# Reshaping a nanobody against a Frankia monooxygenase family protein

The target is an antibiotic biosynthesis monooxygenase family protein from unclassified Frankia.

Target sequence: MLAVMRLRVPVGEAEAFRERAERVLAALAGERGYRWARLGRAVDDSGLWVITSEWDGAGAWRRAVSAFAVRLELTPLMVYAVDEPGAFEVLLAHDGVAGAVRRASDLA

Starting nanobody, numbered sequentially along the chain: QVQLVESGGALVQPGGSLRLSCAASGFSISDSLVRWYRQAPGKEREWVAAIMSDTSFTTYEDSVKGRFTISRDDARNTVYLQMNSLKPEDTAVYYCAAQQLRHNSDENPFFTDKHWGQGTQVTVSS

Computed backbone of the complex, before any changes:
Amino acid sequence: MLAVMRLRVPVGEAEAFRERAERVLAALAGERGYRWARLGRAVDDSGLWVITSEWDGAGAWRRAVSAFAVRLELTPLMVYAVDEPGAFEVLLAHDGVAGAVRRASDLA
Amino acid sequence: QVQLVESGGALVQPGGSLRLSCAASGFSISDSLVRWYRQAPGKEREWVAAIMSDTSFTTYEDSVKGRFTISRDDARNTVYLQMNSLKPEDTAVYYCAAQQLRHNSDENPFFTDKHWGQGTQVTVSS
């Protein structure tokens, strides 16, 4: 399951945001079913950020964001959150070592 | 029934102040993300200020930062927007919107559906 959270952050708040986002990524990494996470910023829009992560399934993601350690760091960032769909099935994954892997849809 | 009611919009002179209220019923603002938006005639609705009520964390659009202050009163289940040093470009209908954050691990953890108020008119004119 791929989680994508878009965040609109005013330029003057970017440093404090980045520091908390780093703690969010650290907290996510301690949760069961975690695979990886990334913090990114839009190349052509310095106010638009993304936190993306991959999980063993939607259940793992939901439990992770509800965990106290994650919610402590994540909840304040929700003031920046863009209201768009952020939960995606991973139907095909490709990495440079293992190559392409198809995954069955849980939704069909 | 979830409801948001804005109040406090008025006609004011440039440099004046207003305080807008967003009163909630049917849910608690203490667990909610509450945002103020505004829409000037013929323009898109734009974000103005936000408060994450359970942490009291706030953020503002750059054009209002230092002039507007968002706050809450949990006892009255109400969020406020204090608007100082008002300018003609602040003229708009102001809307509040709320989303409750889900805390249950078996559901989407980010947002419930967004609930909107009906808006309150702010006019800044000499």

All structures and binding outcomes here are computed predictions, not measurements.

## Step 1: N104M and S105P

Problem: What happens when the binder's CDR3 loop takes N104M and S105P?

Solution: Predicted binding is essentially unchanged. N104 only grazes target S66, and S105 target R62. Both replacements pack against R62, and P105 adds a backbone hydrogen bond to it and a contact with target V65. Binder P109 loses V65, however, perhaps offsetting these additions. The starting design remains the parent sequence.

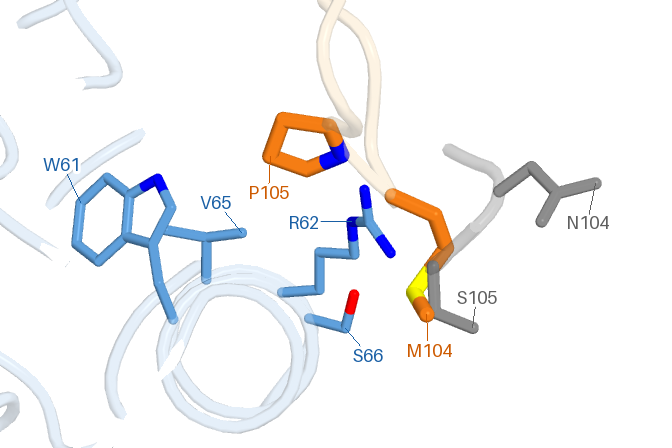
N104M and S105P near target W61, R62, V65 and S66, with old side chains in gray overlaid on the new pose, new ones in orange and target residues in blue. Only one of the repeated predictions is pictured each time, with dashes for its possible hydrogen bonds; the description keeps to bonds found in a majority of the models.

## Step 2: M52T and S105K

Problem: How does M52T in CDR2 fare alongside S105K in CDR3?

Solution: The pair ranks lower and is dropped. In the parent sequence, M52 rests on target T75 and V79. The variant has no reliable pose, so explanations are inferences: threonine may be too polar for that patch, or lysine may repel target R62.

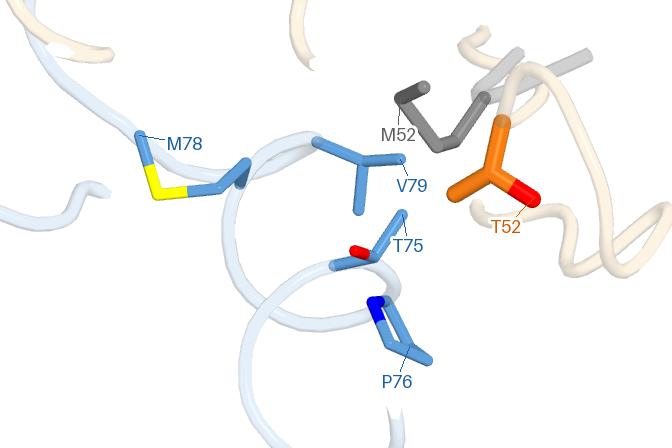
M52T beside target T75, P76, M78 and V79.

## Step 3: I51V and K114L

Problem: What follows from I51V in CDR2 and K114L in CDR3?

Solution: Predicted binding is reduced, so the parent sequence stays. I51 only brushes target V79, whereas K114 forms a salt bridge with target D83. Leucine cannot pair with that charge, a plausible cost, although the variant cannot be placed with confidence.

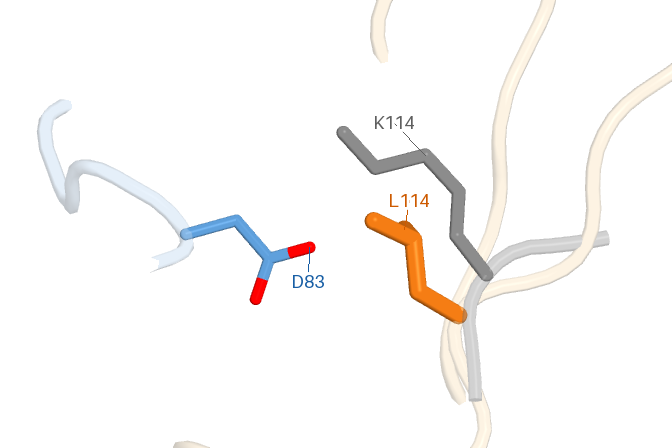
K114L beside target D83.

## Step 4: M52F, P109L and F110T

Problem: What does M52F in CDR2 do together with P109L and F110T in CDR3?

Solution: The trio is computed to be unfavorable and is discarded. Originally, M52 meets target T75 and V79, P109 meets target V65, and F110 lies against target M5, W61 and M78. Small, polar threonine may cover that last hydrophobic patch poorly, but with three replacements and an uncertain pose, the cause stays open.

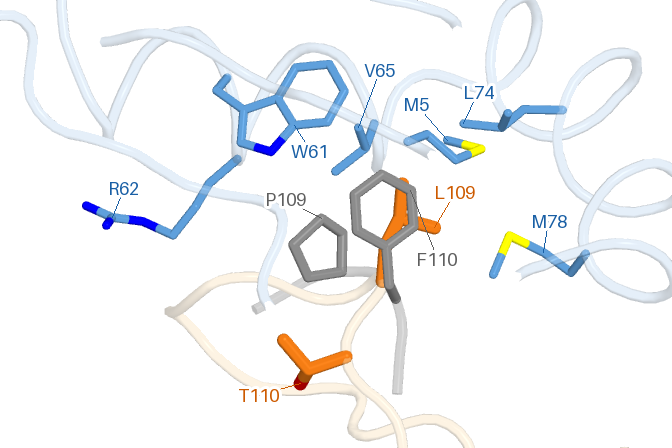
P109L and F110T among target M5, W61, V65 and M78.

## Step 5: R35L and K114Y

Problem: How does the binder respond to R35L in CDR1 and K114Y in CDR3?

Solution: It comes out behind in the prediction, and neither replacement is kept. R35 hydrogen-bonds to the backbone of target A81, and K114 pairs with nearby target D83. The new geometry is unclear, but leucine's side chain cannot donate that hydrogen bond, and tyrosine lacks the positive charge.

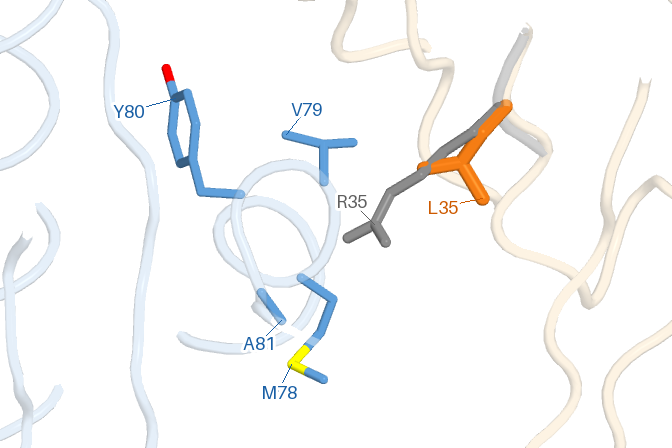
R35L overlaid on the earlier pose, near target M78, V79, Y80 and A81.

## Step 6: Q99D and S105P

Problem: Where do the CDR3 replacements Q99D and S105P leave the design?

Solution: They bring a predicted loss and are set aside. No dependable pose emerges, but Q99 normally hydrogen-bonds to target D83, and aspartate would put one negative charge near another. Since S105P is tolerated in step 1, suspicion leans toward Q99D.

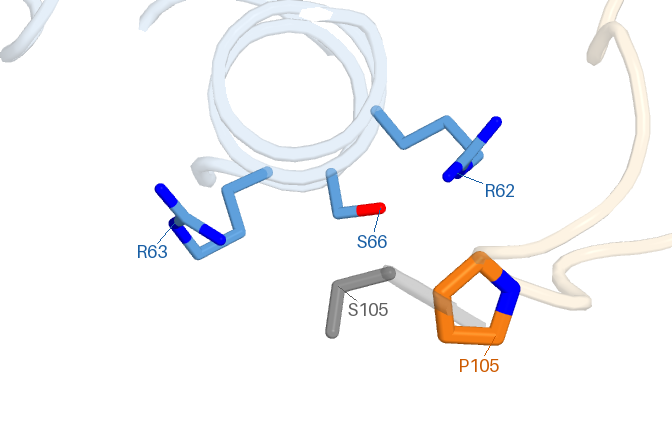
S105P near target R62, R63 and S66.

## Step 7: D54S and F57L

Problem: What is the effect of D54S and F57L, both in CDR2?

Solution: The variant ranks about level with the parent sequence, which is retained. Binder position 54 skims target T75 either way. L57 keeps the ring's contacts with target P76 and V79 but loses Y80, while binder L101 leaves target M78. The contacts do not explain why less packing costs so little.

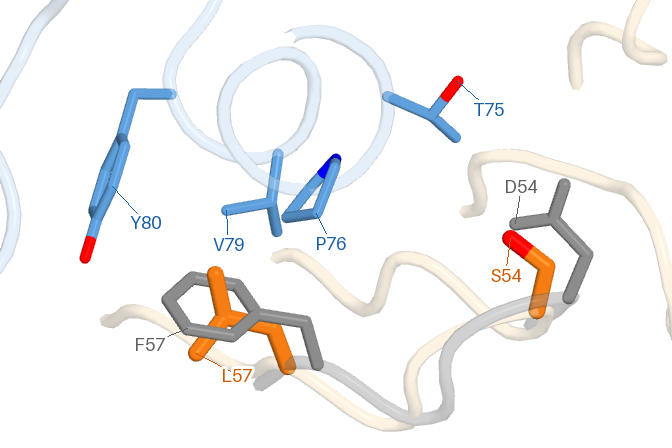
D54S and F57L beside target T75, P76, V79 and Y80.

## Step 8: R102G and S105R

Problem: What if an arginine moves along CDR3, through R102G and S105R?

Solution: Predicted binding is about the same, and the pair is not adopted. Neither R102 nor G102 holds a consistent target contact. R105 puts a positive charge close to target R62, which serine only grazes, yet no net penalty appears.

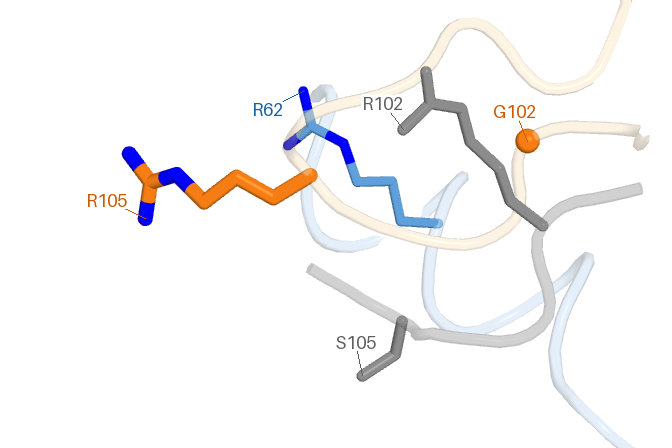
R102G and S105R with target R62, the old binder overlaid on the new pose.

## Step 9: L33M, A50I and T55N

Problem: How do L33M in CDR1 and A50I and T55N in CDR2 fare together?

Solution: They produce a large predicted loss and are rejected. L33 sits on target M78 and V79, A50 just reaches V79, and T55 lies against target P76. Reshaping or enlarging side chains around V79 may crowd this helical patch, though there is no trustworthy pose to confirm it.

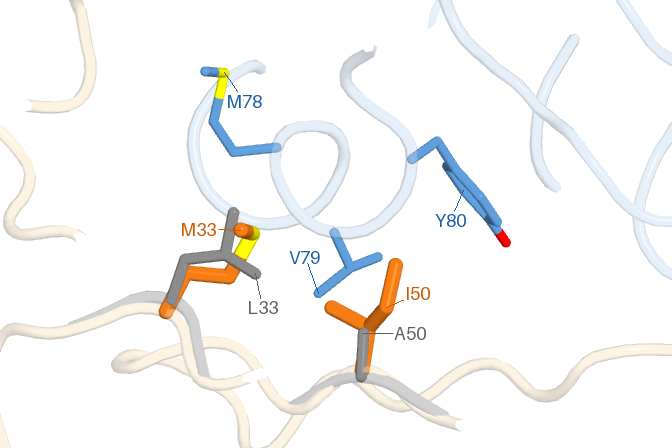
L33M and A50I overlaid on the earlier pose, beside target M78, V79 and Y80.

## Step 10: I51T, H103D and F111M

Problem: What comes of I51T in CDR2 with H103D and F111M in CDR3?

Solution: The design ranks lower, leaving the parent sequence in place. I51 and H103 have only glancing contacts, with target V79 and R71 respectively, while F111 presses against target M78 and A81. Flexible methionine might fill that space less well, but the pose is unresolved and any of the three could contribute.

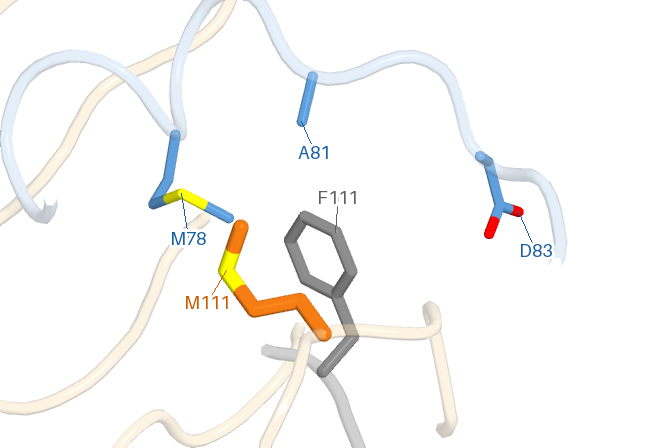
F111M beside target M78, A81 and D83.

## Step 11: L33Q, Q99H and S105R

Problem: What happens with L33Q in CDR1 plus Q99H and S105R in CDR3?

Solution: Predicted binding is sharply reduced, and the variant is dropped without a credible pose. Q33 would bring a polar amide to hydrophobic target M78 and V79, and H99 may miss glutamine's hydrogen bond to target D83. S105R, tolerated in step 8, seems a less likely cause.

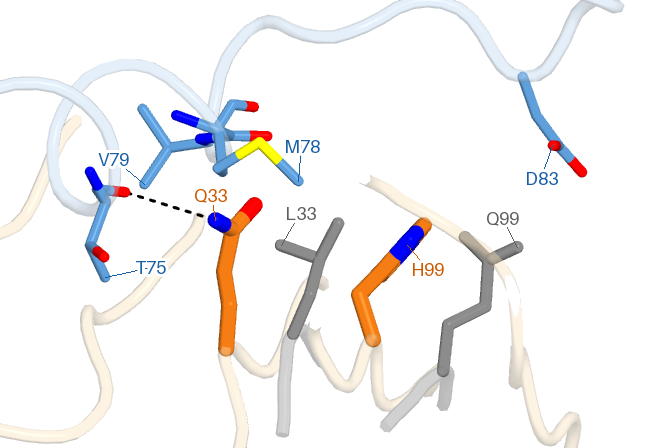
L33Q and Q99H with target T75, M78, V79 and D83.

## Step 12: M52V and H103L

Problem: How does the design respond to M52V in CDR2 and H103L in CDR3?

Solution: It comes out ahead in the prediction and becomes the parent sequence. V52 keeps methionine's contacts with target T75 and V79 and adds M78. L103 also reaches M78, whereas histidine merely brushes target R71. Nonpolar packing around this methionine may explain the gain, though neither replacement is tested alone.

CDR3 also rearranges: D106 gains target A58 and N108 gains target P85 and G86, while P109 and F110 release target V65 and M78 respectively.

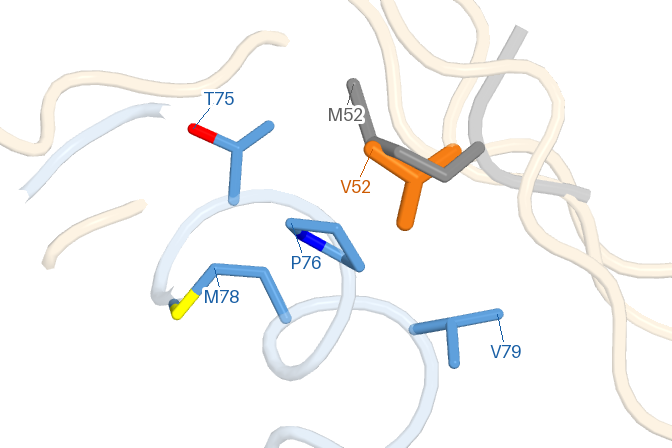
M52V beside target T75, P76, M78 and V79.

## Step 13: L33W and P109N

Problem: What do L33W in CDR1 and P109N in CDR3 do to this parent sequence?

Solution: The variant ranks far lower and is discarded. L33 packs against target V79, while P109 now only skirts target D83 and E84. Tryptophan may be too bulky for leucine's place, a tentative reading because the complex cannot be modelled reliably.

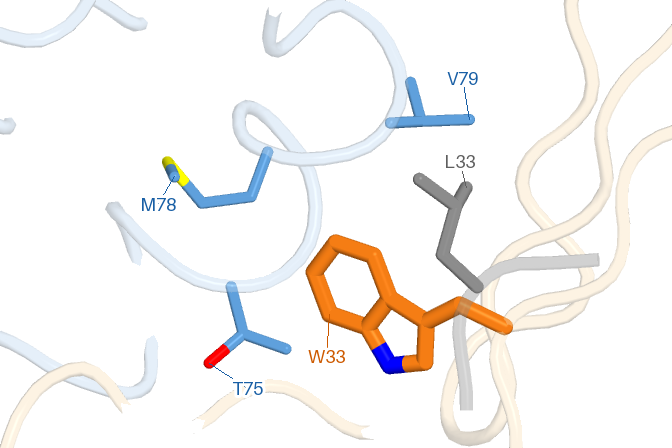
L33W beside target T75, M78 and V79.

## Step 14: T55V and Q99N

Problem: What results from pairing T55V in CDR2 with Q99N in CDR3?

Solution: The pair is computed to be unfavorable and is not kept. Binder position 55 has no stable contact before or after. Asparagine, one carbon shorter than glutamine, loses the hydrogen bond to target D83, suggesting that reach matters. Other shifts cloud the picture: binder L103 loses target M78, for example, while binder L33 regains it.

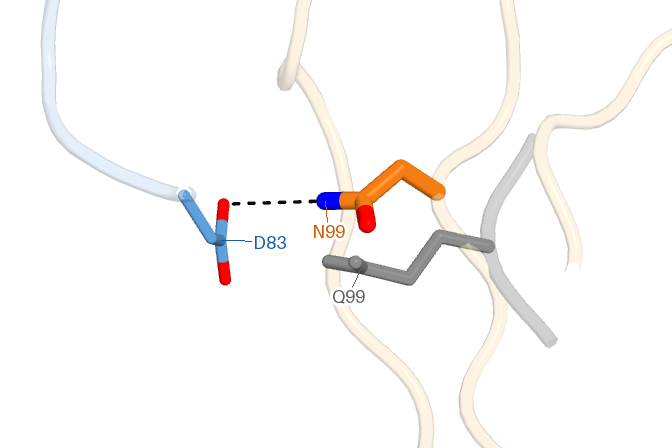
Q99N beside target D83.

## Step 15: T58I and T59I

Problem: How do the neighboring CDR2 replacements T58I and T59I fare?

Solution: They come out far behind in the prediction, so both threonines stay. T58 hardly meets target E13, but T59 hydrogen-bonds to it while resting on target V79 and Y80. Isoleucine lacks the hydroxyl for this double role, a likely cost, although the variant's placement is uncertain.

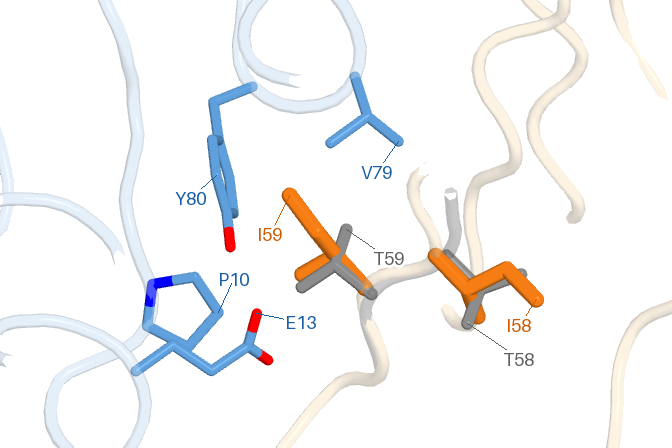
T58I and T59I overlaid on the earlier pose, near target P10, E13, V79 and Y80.

## Step 16: N108V and F110L

Problem: What changes when CDR3 takes N108V and F110L?

Solution: Predicted binding is improved, and both replacements carry forward. V108 gives up asparagine's hydrogen bonds to the backbone of target G86 and A87. L110 keeps target W61 and trades M5, G86 and A87 for M78.

Elsewhere, the backbones of binder R102 and L103 gain hydrogen bonds to target R62 and S66 respectively, although some packing disappears, including L103 on target M78. The benefit may come from the loop settling against that helix.

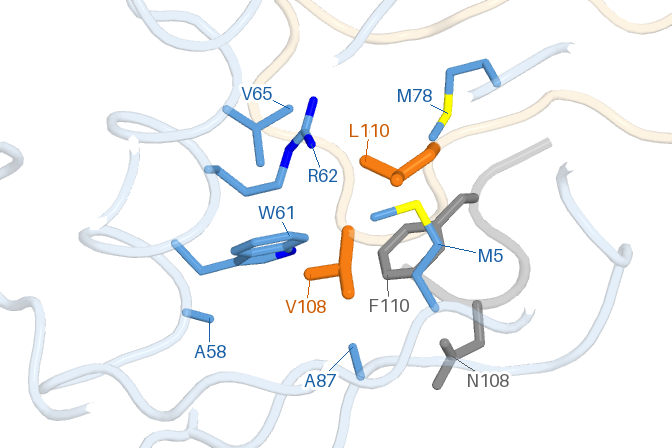
N108V and F110L among target M5, W61, R62, M78 and A87.

## Step 17: F111L and K114I

Problem: Where do F111L and K114I, both in CDR3, leave the design?

Solution: It ranks higher and becomes the parent sequence. L111 retains target M78 but lets go of A81. K114 by now only grazes target D83, so isoleucine, which makes no lasting contact, has no salt bridge to break, unlike the replacements in steps 3 and 5. Binder L103 gains packing on target L74 and M78 and a backbone hydrogen bond to target R62, so the benefit may be indirect.

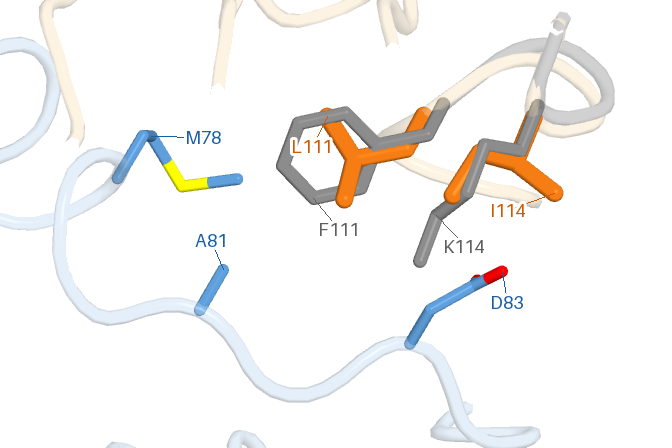
F111L and K114I with target M78, A81 and D83.

## Step 18: D54S, T55V and F57M

Problem: What is the effect of D54S, T55V and F57M together in CDR2?

Solution: The result is a predicted gain, and all three are kept. Where D54 and T55 make no consistent contact, S54 brushes target T75 and V55 packs against target T75 and P76. F57 at this stage covers only target P76, while M57 also reaches V79 and Y80.

Broader nonpolar coverage plausibly outweighs losses such as binder W47 leaving target P10. D54S and T55V appear earlier without a gain, so their value may depend on context.

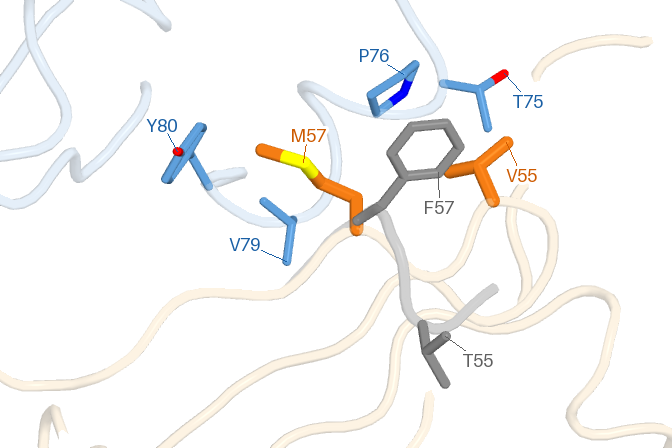
T55V and F57M beside target T75, P76, V79 and Y80.

## The best design

The design from step 18 ranks far higher than the start, and its interface is predicted with confidence. It carries M52V, D54S, T55V, F57M, H103L, N108V, F110L, F111L and K114I.

Final sequence: QVQLVESGGALVQPGGSLRLSCAASGFSISDSLVRWYRQAPGKEREWVAAIVSSVSMTTYEDSVKGRFTISRDDARNTVYLQMNSLKPEDTAVYYCAAQQLRLNSDEVPLLTDIHWGQGTQVTVSS

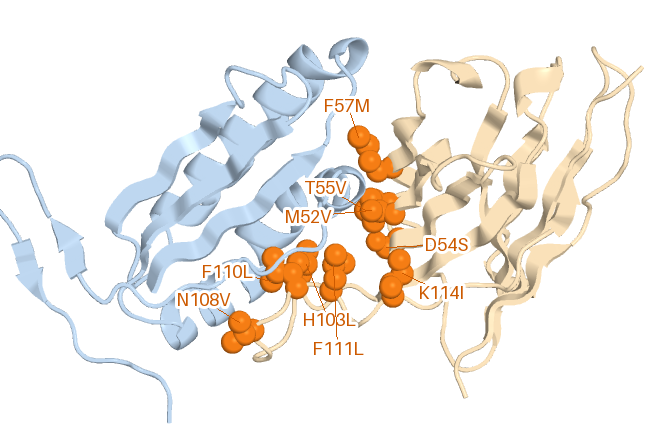
The final complex, with the target in pale blue, the binder in pale orange and side chains that differ from the start as orange spheres.

## What this target wants from a binder

The predictions favor medium-sized nonpolar side chains over the target's helical surface from L74 to Y80. Binder L33, V52, V55 and M57 cover it from CDR1 and CDR2, while L101, L103 and L111 converge on target M78. Binder L110 covers target W61.

Around that core, the favored designs keep specific polar partners: binder R35 with the backbone of target V79 and A81, binder T59 and K65 with target E13, and binder Q99 with target D83. In the best design, target R62 and S66 take hydrogen bonds from the CDR3 backbone, suggesting that loop shape matters there.

Because replacements always come in groups, advice on single positions is inference. The predictions disfavor combinations that replace binder L33, R35, T59 or Q99, put threonine at binder position 52 or 110, or put phenylalanine at 52. They favor keeping binder K114 while it forms a salt bridge with target D83, and tolerate its replacement once that contact has faded.